Antibody changes against a Lacticaseibacillus helix-turn-helix protein

The target is a helix-turn-helix domain-containing protein from Lacticaseibacillus, possibly one domain of a longer chain. The binder was an antibody Fv, numbered here sequentially along each chain.

Target sequence: MMLSLKDVREKRGYTQPELAEKVGVSQSLISQMEQGKKNGSVSTNMKLATFLGVSVEAILHGPKFTQSNNEKQEAKR

Starting antibody: VH: QVQLVESGGGVVQPGRSLRLSCAASGFTFSSYNMHWVRQTPDRGLEWVAIISKGGSFKFYADSVKGRFTISRDNYKNTLYLQMNSLRAEDTAVYFCARVLSRRDPSTGLAYWGQGTLVTVSS VL: DIQMTQSPSTLSASVGDRVTITCRASQSINNWLAWYQQKPGKAPKLLIYKVSSLHTGVPSRFSGSGSGTEFTLTISGLQPDDFVTYYCLQDYISSTFGQGTKVEIK

Predicted structure:
């Protein structure tokens, strides 16, 4: 079971700007990585993995991990 | 000082629904991830769900996925748990809990309410 | 879900003893491990977070260690108030409690 960078970031309580500041990159890069549009450098990915306390594979291959029940539950309300 | 007060527990029949509330005070509610945890004498503590501070990330234990929905109202400083399709095994004391830190990976559950009892029996 | 196997389920000891409680995860959880104490009729109390960090106000006789999949809570010099139940919690992404360890007076 793998989670996205976004899921891990939010679980750890960081906004995109806060995480970007901690690893020394732009917020735009974090946003694009979460959308799957870019990969970070080896150095950036190692900092992310270490800071977030996850394997580097979660940063490189973070397929979306959906909680689709909530989306359907909220729509029915 | 941090206070969390659960309410909404009661006795319900299997298959019915119930909504729990957790009123928060003494801190900036919208700055913290929040959790629900339940407990029975025979199974001990069981984590139920997390919601992120902004409400966009939610995650559930396998035992409740598809039946329970965690939500929050950051204007009212209130955490919710909507419990649908209740089963006998959902009988427990339900606690809400706040993480230790706003944005640090040191995410222990430092603050807890007193709990509210939910009993599911026919 | 990540399974947490906590041992022993019950531990008998005397005041002043040094005891250890172990939690084993079904997969690596890095250092996302916390320990809780719970007295009867009360909510759990955070003792240790991130494996080894003592929460504010927790006595130094409590310590934690481990990494990856195996973690221990050590109580050096048990006091009368320590004969209660202890839980580990993994908090990697989902969360899972161990089944608990009741520490009883011998």
């Amino acid at each position: 079971m793998m989670l996205s960078l976004k899921d891990v970031r939010e679980k750890r309580g960081y906004t995109q700007p806060e995480l970007a500041e901690k690893v020394g990159v732009s917020q735009s890069l974090i946003s694009q990585m979460e959308q799957g549009k870019k990969n970070g450098s080896v150095s950036t990915n190692m900092k992310l993995a270490t800071f977030l306390g996850v394997s580097v594979e979660a940063i490189l291959h973070g397929p979306k991990f959906t909680q689709s029940n909530n989306e359907k539950q909220e729509a029915k309300r | 000082q941090v206070q969390l007060v659960e309410s909404g527990g009661g006795v319900v029949q299997p298959g019915r629904s119930l909504r729990l509330s957790c009123a928060a005070s003494g801190f900036t509610f919208s700055s913290y991830n929040m959790h629900w945890v339940r407990q029975t004498p025979d199974r001990g503590l069981e984590w139920v769900a997390i919601i992120s501070k902004g409400g966009s990330f939610k995650f559930y234990a396998d035992s409740v996925k598809g039946r329970f929905t965690i939500s929050r109202d950051n204007y009212k400083n209130t955490l919710y748990l909507q419990m649908n399709s209740l089963r006998a095994e959902d009988t427990a004391v339900y606690f809400c809990a706040r993480v230790l830190s706003r944005r640090d990976p040191s995410t222990g559950l430092a603050y807890w309410g007193q709990g509210t009892l939910v009993t599911v029996s026919s | 879900d990540i399974q947490m196997t906590q041992s022993p389920s019950t531990l008998s000891a005397s005041v002043g003893d040094r005891v250890t409680i172990t939690c084993r995860a079904s997969q690596s959880i890095n250092n996302w491990l916390a320990w809780y104490q719970q007295k009867p009729g009360k909510a759990p109390k955070l003792l240790i977070y991130k494996v080894s960090s003592l929460h504010t106000g927790v006595p130094s006789r409590f310590s934690g260690s481990g990494s990856g999949t195996e973690f221990t809570l050590t109580i050096s010099g048990l006091q009368p108030d320590d004969f209660v139940t202890y839980y580990c919690l993994q908090d990697y992404i989902s969360s899972t409690f161990g089944q608990g360890t009741k520490v009883e007076i011998k």

The site centred on the target's helical Glu10, Lys11 and Arg12 and the following Gly13 and Tyr14, flanked by the N-terminus and the Gly53 to Ser55 loop. Below, residues without a heavy-chain or light-chain label belong to the target.

All structures and binding outcomes here were computed, not measured. Each design was made from the baseline, the best antibody so far, and compared with it.

Design 1. Heavy-chain S56H/F59L with light-chain Y92N was predicted to be neutral. Heavy-chain His56 packed against Glu10 where serine had hydrogen-bonded, and heavy-chain Leu59 kept Met1 but lost Leu3. Light-chain Asn92 traded contacts with Val54 and Ser55 for hydrogen bonds to Lys11 and Arg12. Gains and losses may have cancelled, and the baseline stayed.

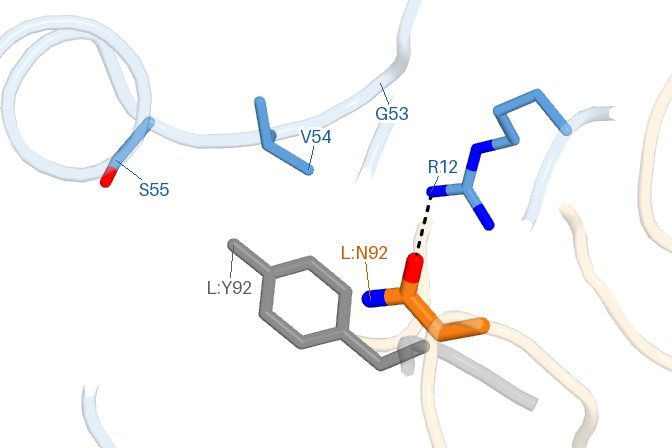
Light-chain Y92N near Arg12, Val54 and Ser55, with the old side chain gray, the new one orange and target residues blue. Throughout, dashed lines are the polar contacts of just the one model drawn; some don't hold up in repeat predictions, and the text doesn't count them.

Design 2. Heavy-chain I50L with light-chain Y92F was predicted to impair binding. Heavy-chain Leu50 still packed against Lys11, but light-chain Phe92, lacking a hydroxyl, lost the hydrogen bond to the Ser55 backbone. The pose also shifted, leaving the cause uncertain, and both changes were dropped.

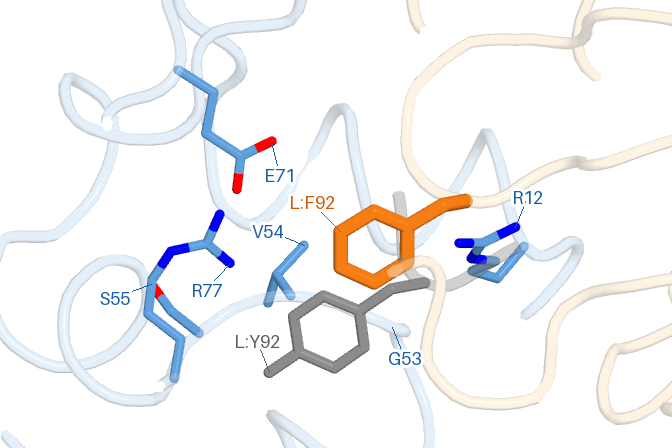
Light-chain Y92F near Arg12, Gly53, Val54 and Ser55.

Design 3. Heavy-chain R102A with light-chain W32F/I93Y was predicted to improve binding. In CDR-L3, light-chain Ile93 had packed only against Leu3, whereas tyrosine also reached Met1, Met2 and Val54. Light-chain Phe32 still lay against Arg12 and Gly53, though without tryptophan's hydrogen bond, and heavy-chain position 102 remained peripheral. Wider coverage of the hydrophobic patch was a plausible explanation, but was not tested alone. This became the baseline.

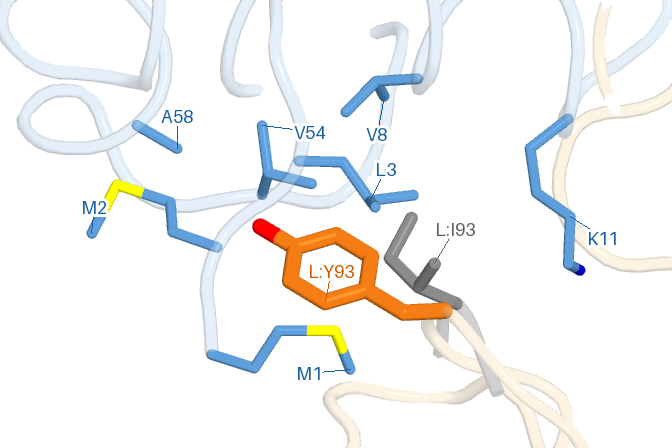
Light-chain I93Y near Met1, Met2, Leu3 and Val54.

Design 4. For heavy-chain S52L with light-chain D91N, the prediction was strongly deleterious. No reliable pose emerged. Heavy-chain Ser52 had hydrogen-bonded to Glu10, which leucine's side chain cannot do, and light-chain Asp91 had formed a salt bridge with Lys11, which needs a charge that asparagine lacks. Either loss could have mattered, and neither change was kept.

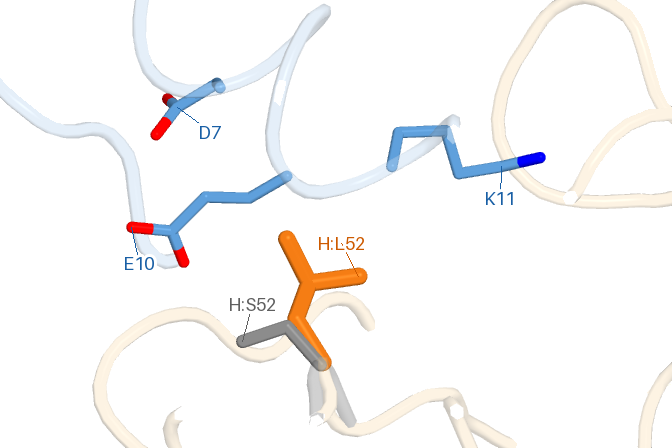
Heavy-chain S52L, overlaid on the baseline pose, near Asp7, Glu10 and Lys11.

Design 5. Heavy-chain K53P with light-chain F32R/Y93R was predicted to impair binding severely, and its placement was uncertain. Heavy-chain Lys53 had hydrogen-bonded to the Gly13 backbone, a role proline cannot fill. The arginines replaced rings that had covered Arg12 and the hydrophobic patch, adding positive charge to face an already basic stretch. The baseline stood.

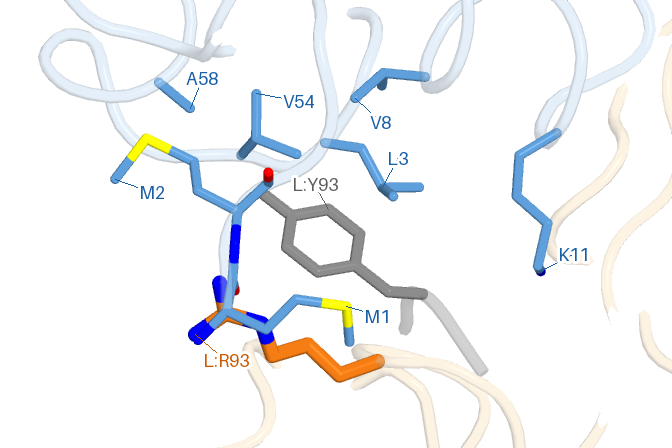
Light-chain Y93R, overlaid on the baseline pose, near Met1, Leu3, Lys11 and Val54.

Design 6. Heavy-chain F57Y/P105W with light-chain Y92M was predicted to be highly deleterious. Heavy-chain Phe57 had lain across Leu3, Asp7, Glu10 and Lys11, heavy-chain Pro105 against Arg12 and Tyr14, and light-chain Tyr92 against Val54. The larger heavy-chain residues may have crowded the site, but no dependable pose was available to show this. The design was discarded.

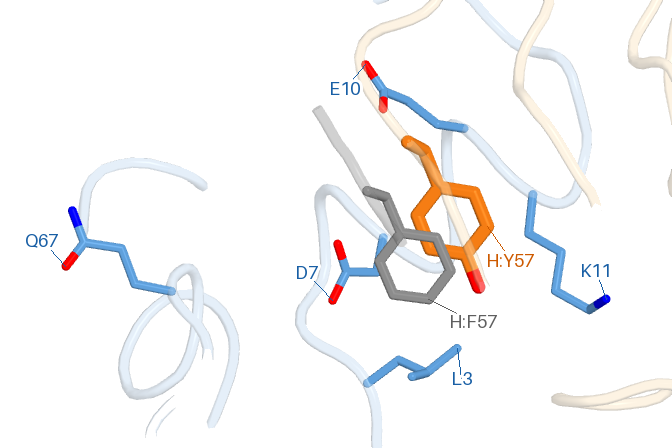
Heavy-chain F57Y near Leu3, Asp7, Glu10 and Lys11.

Design 7. Light-chain F32R/Y93R was predicted to impair binding greatly. The antibody adopted a different pose: light-chain Arg32 left Arg12 and Gly53 for Lys22 and Phe51, while light-chain Arg93 left the hydrophobic patch for Arg12, Gly13 and Tyr14. This pair from design 5 was thus damaging even without the proline, and was not kept.

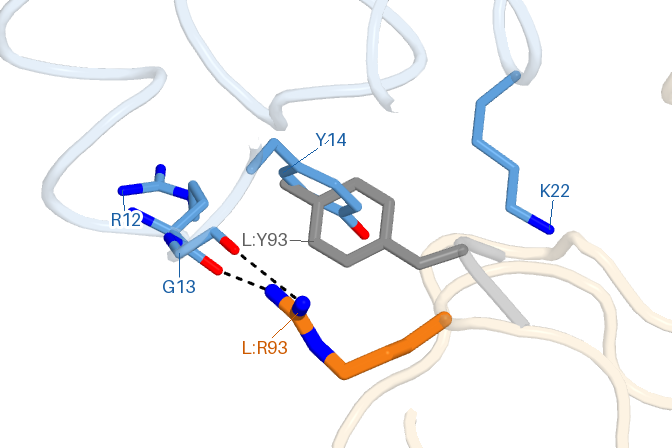
Light-chain Y93R near Arg12, Gly13 and Tyr14, with the baseline antibody overlaid on the new pose.

Design 8. Heavy-chain F57Y/K58T with light-chain Y92K was predicted to be strongly deleterious. The model could not place it with confidence. Heavy-chain Lys58 had only grazed Asn69, so the likelier causes were the added hydroxyl at heavy-chain position 57 or a lysine introduced beside Arg12. The baseline was retained.

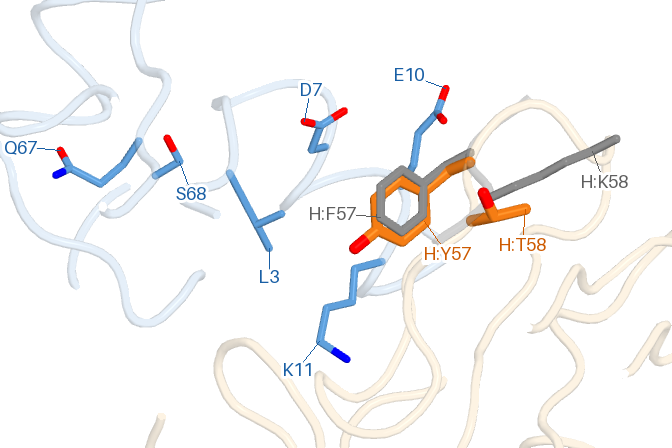
Heavy-chain F57Y/K58T near Leu3, Asp7, Glu10 and Lys11.

Design 9. Heavy-chain F59L/A102R was predicted to be beneficial. Heavy-chain Leu59 kept Met1 and lost Asn69, while the restored heavy-chain Arg102 only brushed Arg12 and Gly13. Those contacts explained little, but backbone hydrogen bonds nearby rearranged: heavy-chain Asp104 gained one to Arg12, light-chain Tyr93 gained one to Lys11, and heavy-chain Arg103 lost one to Tyr14. Both changes entered the baseline.

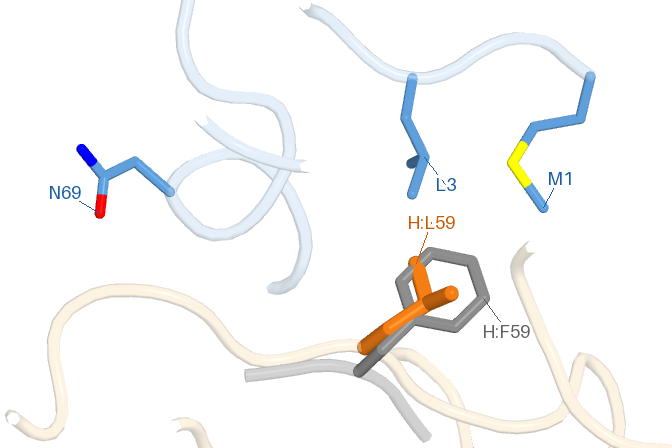
Heavy-chain F59L near Met1, Leu3 and Asn69.

Design 10. Heavy-chain K58A with light-chain F32R was predicted to impair binding sharply. Heavy-chain position 58 had no stable contact before or after. Light-chain Arg32 packed where phenylalanine had, but brought its positive charge close to Arg12, suggesting repulsion. Light-chain Tyr93 also lost Val54. Neither change was carried forward.

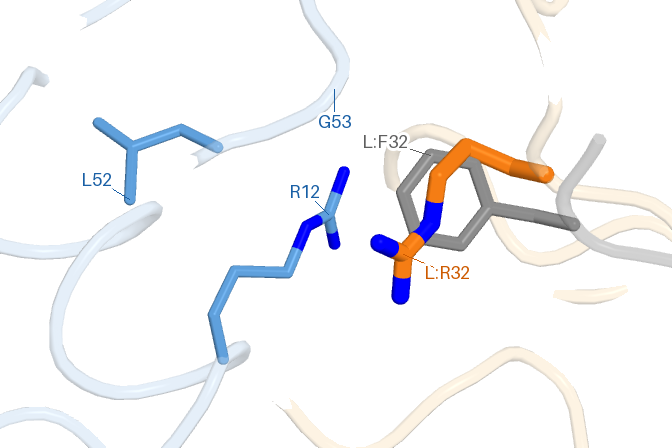
Light-chain F32R near Arg12, Leu52 and Gly53.

Design 11. Heavy-chain F57E/P105F with light-chain Y93L was predicted to be very deleterious, with no trustworthy pose. Glutamate replaced a ring lying against the acidic Asp7 and Glu10, and leucine offered less surface to the hydrophobic patch than tyrosine had. Heavy-chain Pro105 had made only slight contact, though its replacement could have reshaped CDR-H3. The baseline held.

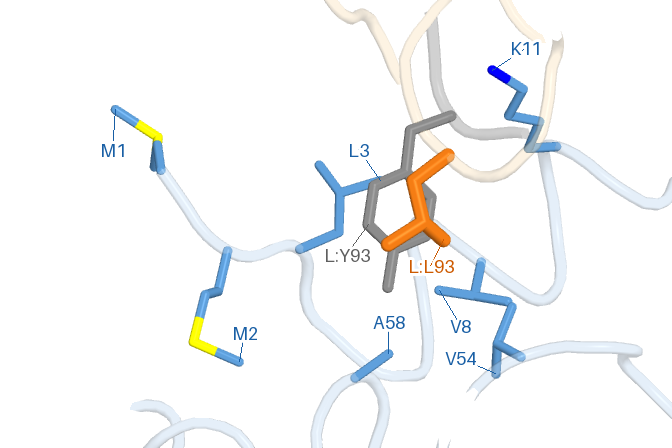
Light-chain Y93L near Met1, Met2, Leu3 and Val54.

Design 12. Heavy-chain F57K with light-chain S94W was predicted to impair binding severely. Again the pose was unresolved. Lysine might have complemented Asp7 and Glu10, but it removed the flat packing face and would have neighboured Lys11. Tryptophan added bulk where light-chain Ser94 had just skimmed Met1 and Lys11. Both were set aside.

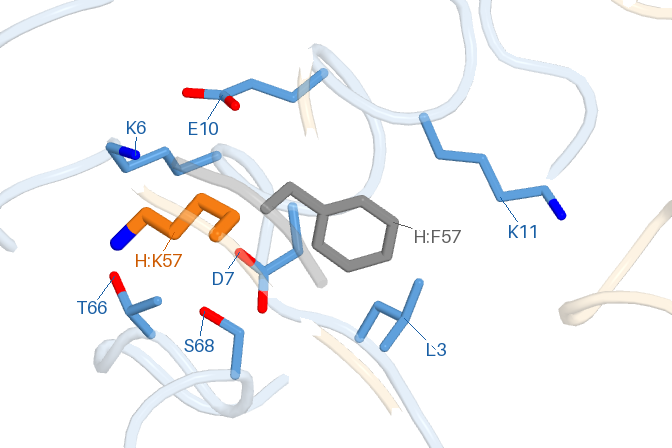
Heavy-chain F57K, overlaid on the baseline pose, near Leu3, Asp7, Glu10 and Lys11.

Design 13. A strongly deleterious effect was predicted for heavy-chain S52D with light-chain S95G. Heavy-chain Asp52 put a negative charge beside Glu10 in place of serine's hydrogen bond, and heavy-chain Phe57 lost its backbone bond to that glutamate. Light-chain Ser95 had hardly contacted Lys11, so repulsion at Glu10 seemed the likelier cause. The baseline was unchanged.

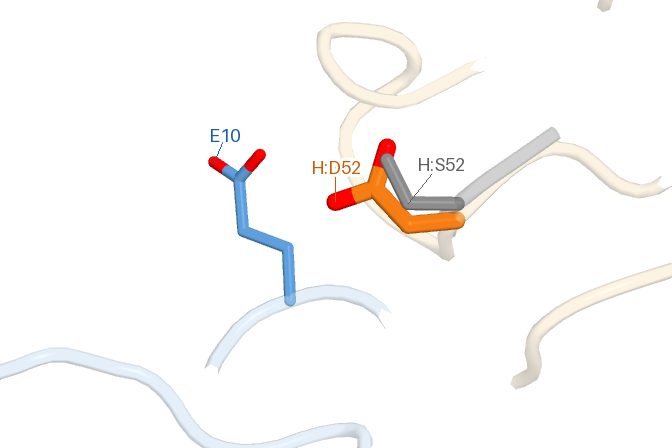
Heavy-chain S52D beside Glu10.

Design 14. Heavy-chain R102K with light-chain F32R was predicted to impair binding. Heavy-chain Lys102 remained as peripheral as the arginine. Light-chain Arg32 lost the packing against Gly53 and sat near both Lys11 and Arg12, again pointing to repulsion. The pair was dropped.

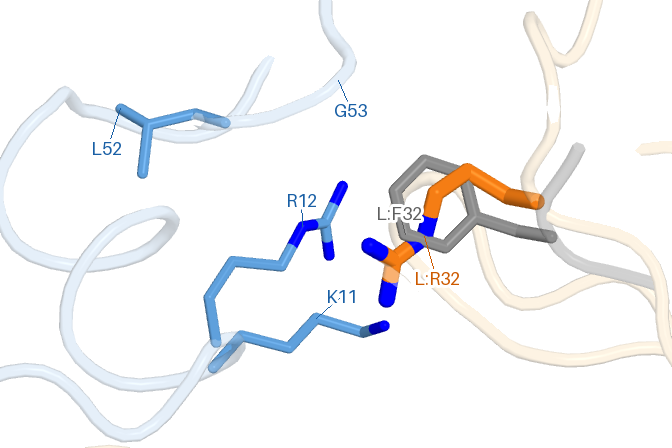
Light-chain F32R near Lys11, Arg12 and Gly53.

Design 15. Heavy-chain G54S/S101P was predicted to improve binding. Heavy-chain Gly54 had made no lasting contact, whereas serine added a hydrogen bond to Glu10. Heavy-chain Pro101 stayed off the target but may have stiffened CDR-H3. Among neighbouring heavy-chain residues, Lys53 gained a salt bridge to Glu18, Arg102 took over from Arg103 against Tyr14, and Pro105 packed against Phe51, although Phe57 lost its backbone bond to Glu10. Both changes joined the baseline, their contributions unseparated.

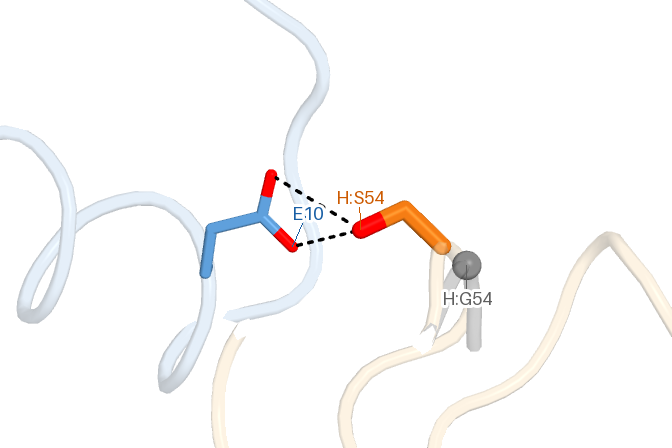
Heavy-chain G54S beside Glu10.

Design 16. Light-chain Y92L/Y93V was predicted to be highly deleterious. Light-chain Leu92 kept the backbone hydrogen bond to Arg12. Light-chain Tyr93 had covered Met1, Leu3, Val8 and Val54, but valine reached only Leu3, suggesting that this patch needed size as well as hydrophobicity. The baseline stayed.

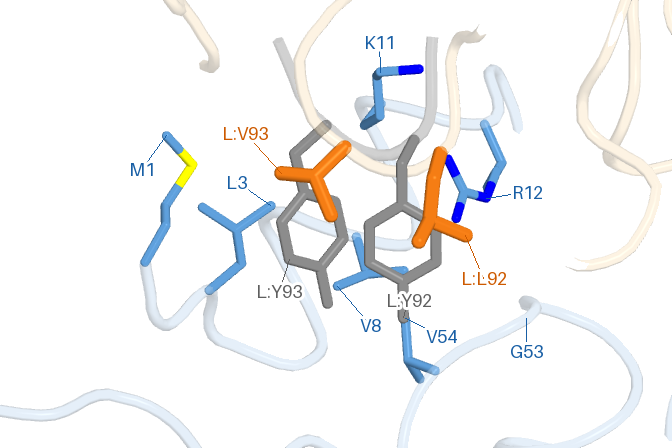
Light-chain Y92L/Y93V near Met1, Leu3, Val8, Arg12 and Val54.

Design 15 was the best overall, with a confidently modelled interface and far better predicted binding than the starting antibody. It carried heavy-chain G54S/F59L/S101P and light-chain W32F/I93Y.

Final antibody: VH: QVQLVESGGGVVQPGRSLRLSCAASGFTFSSYNMHWVRQTPDRGLEWVAIISKSGSFKLYADSVKGRFTISRDNYKNTLYLQMNSLRAEDTAVYFCARVLPRRDPSTGLAYWGQGTLVTVSS VL: DIQMTQSPSTLSASVGDRVTITCRASQSINNFLAWYQQKPGKAPKLLIYKVSSLHTGVPSRFSGSGSGTEFTLTISGLQPDDFVTYYCLQDYYSSTFGQGTKVEIK

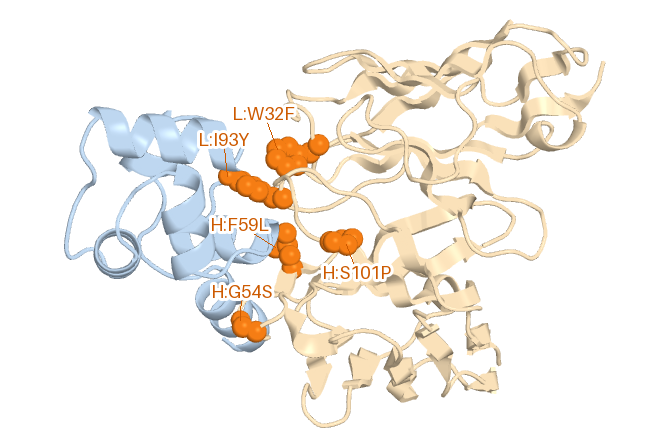
The final complex, with the target pale blue, the antibody pale orange and side chains that differ from the start as orange spheres.

On the heavy chain, the predictions favored small, neutral hydrogen-bond donors around the target's Glu10, supplied by Ser52, Ser54 and Ser56. They favored heavy-chain Phe57 across the helix, with heavy-chain Asn33 and Lys53 bonding to the target's backbone and the latter also pairing with Glu18. Heavy-chain Arg102 and Pro105 covered Arg12 and Tyr14.

On the light chain, they favored an uncharged ring at position 32 against Arg12 and Gly53, and a large aromatic at position 93 over Met1, Leu3, Val8 and Val54. Light-chain Asp91 and Tyr92 supplied backbone hydrogen bonds to Lys11 and Arg12.

The predictions argued against positive charge beside Lys11 and Arg12, negative charge beside Glu10, replacing heavy-chain Phe57, and shrinking light-chain Tyr93. Because every design combined changes, these preferences remain inferences from recurring patterns.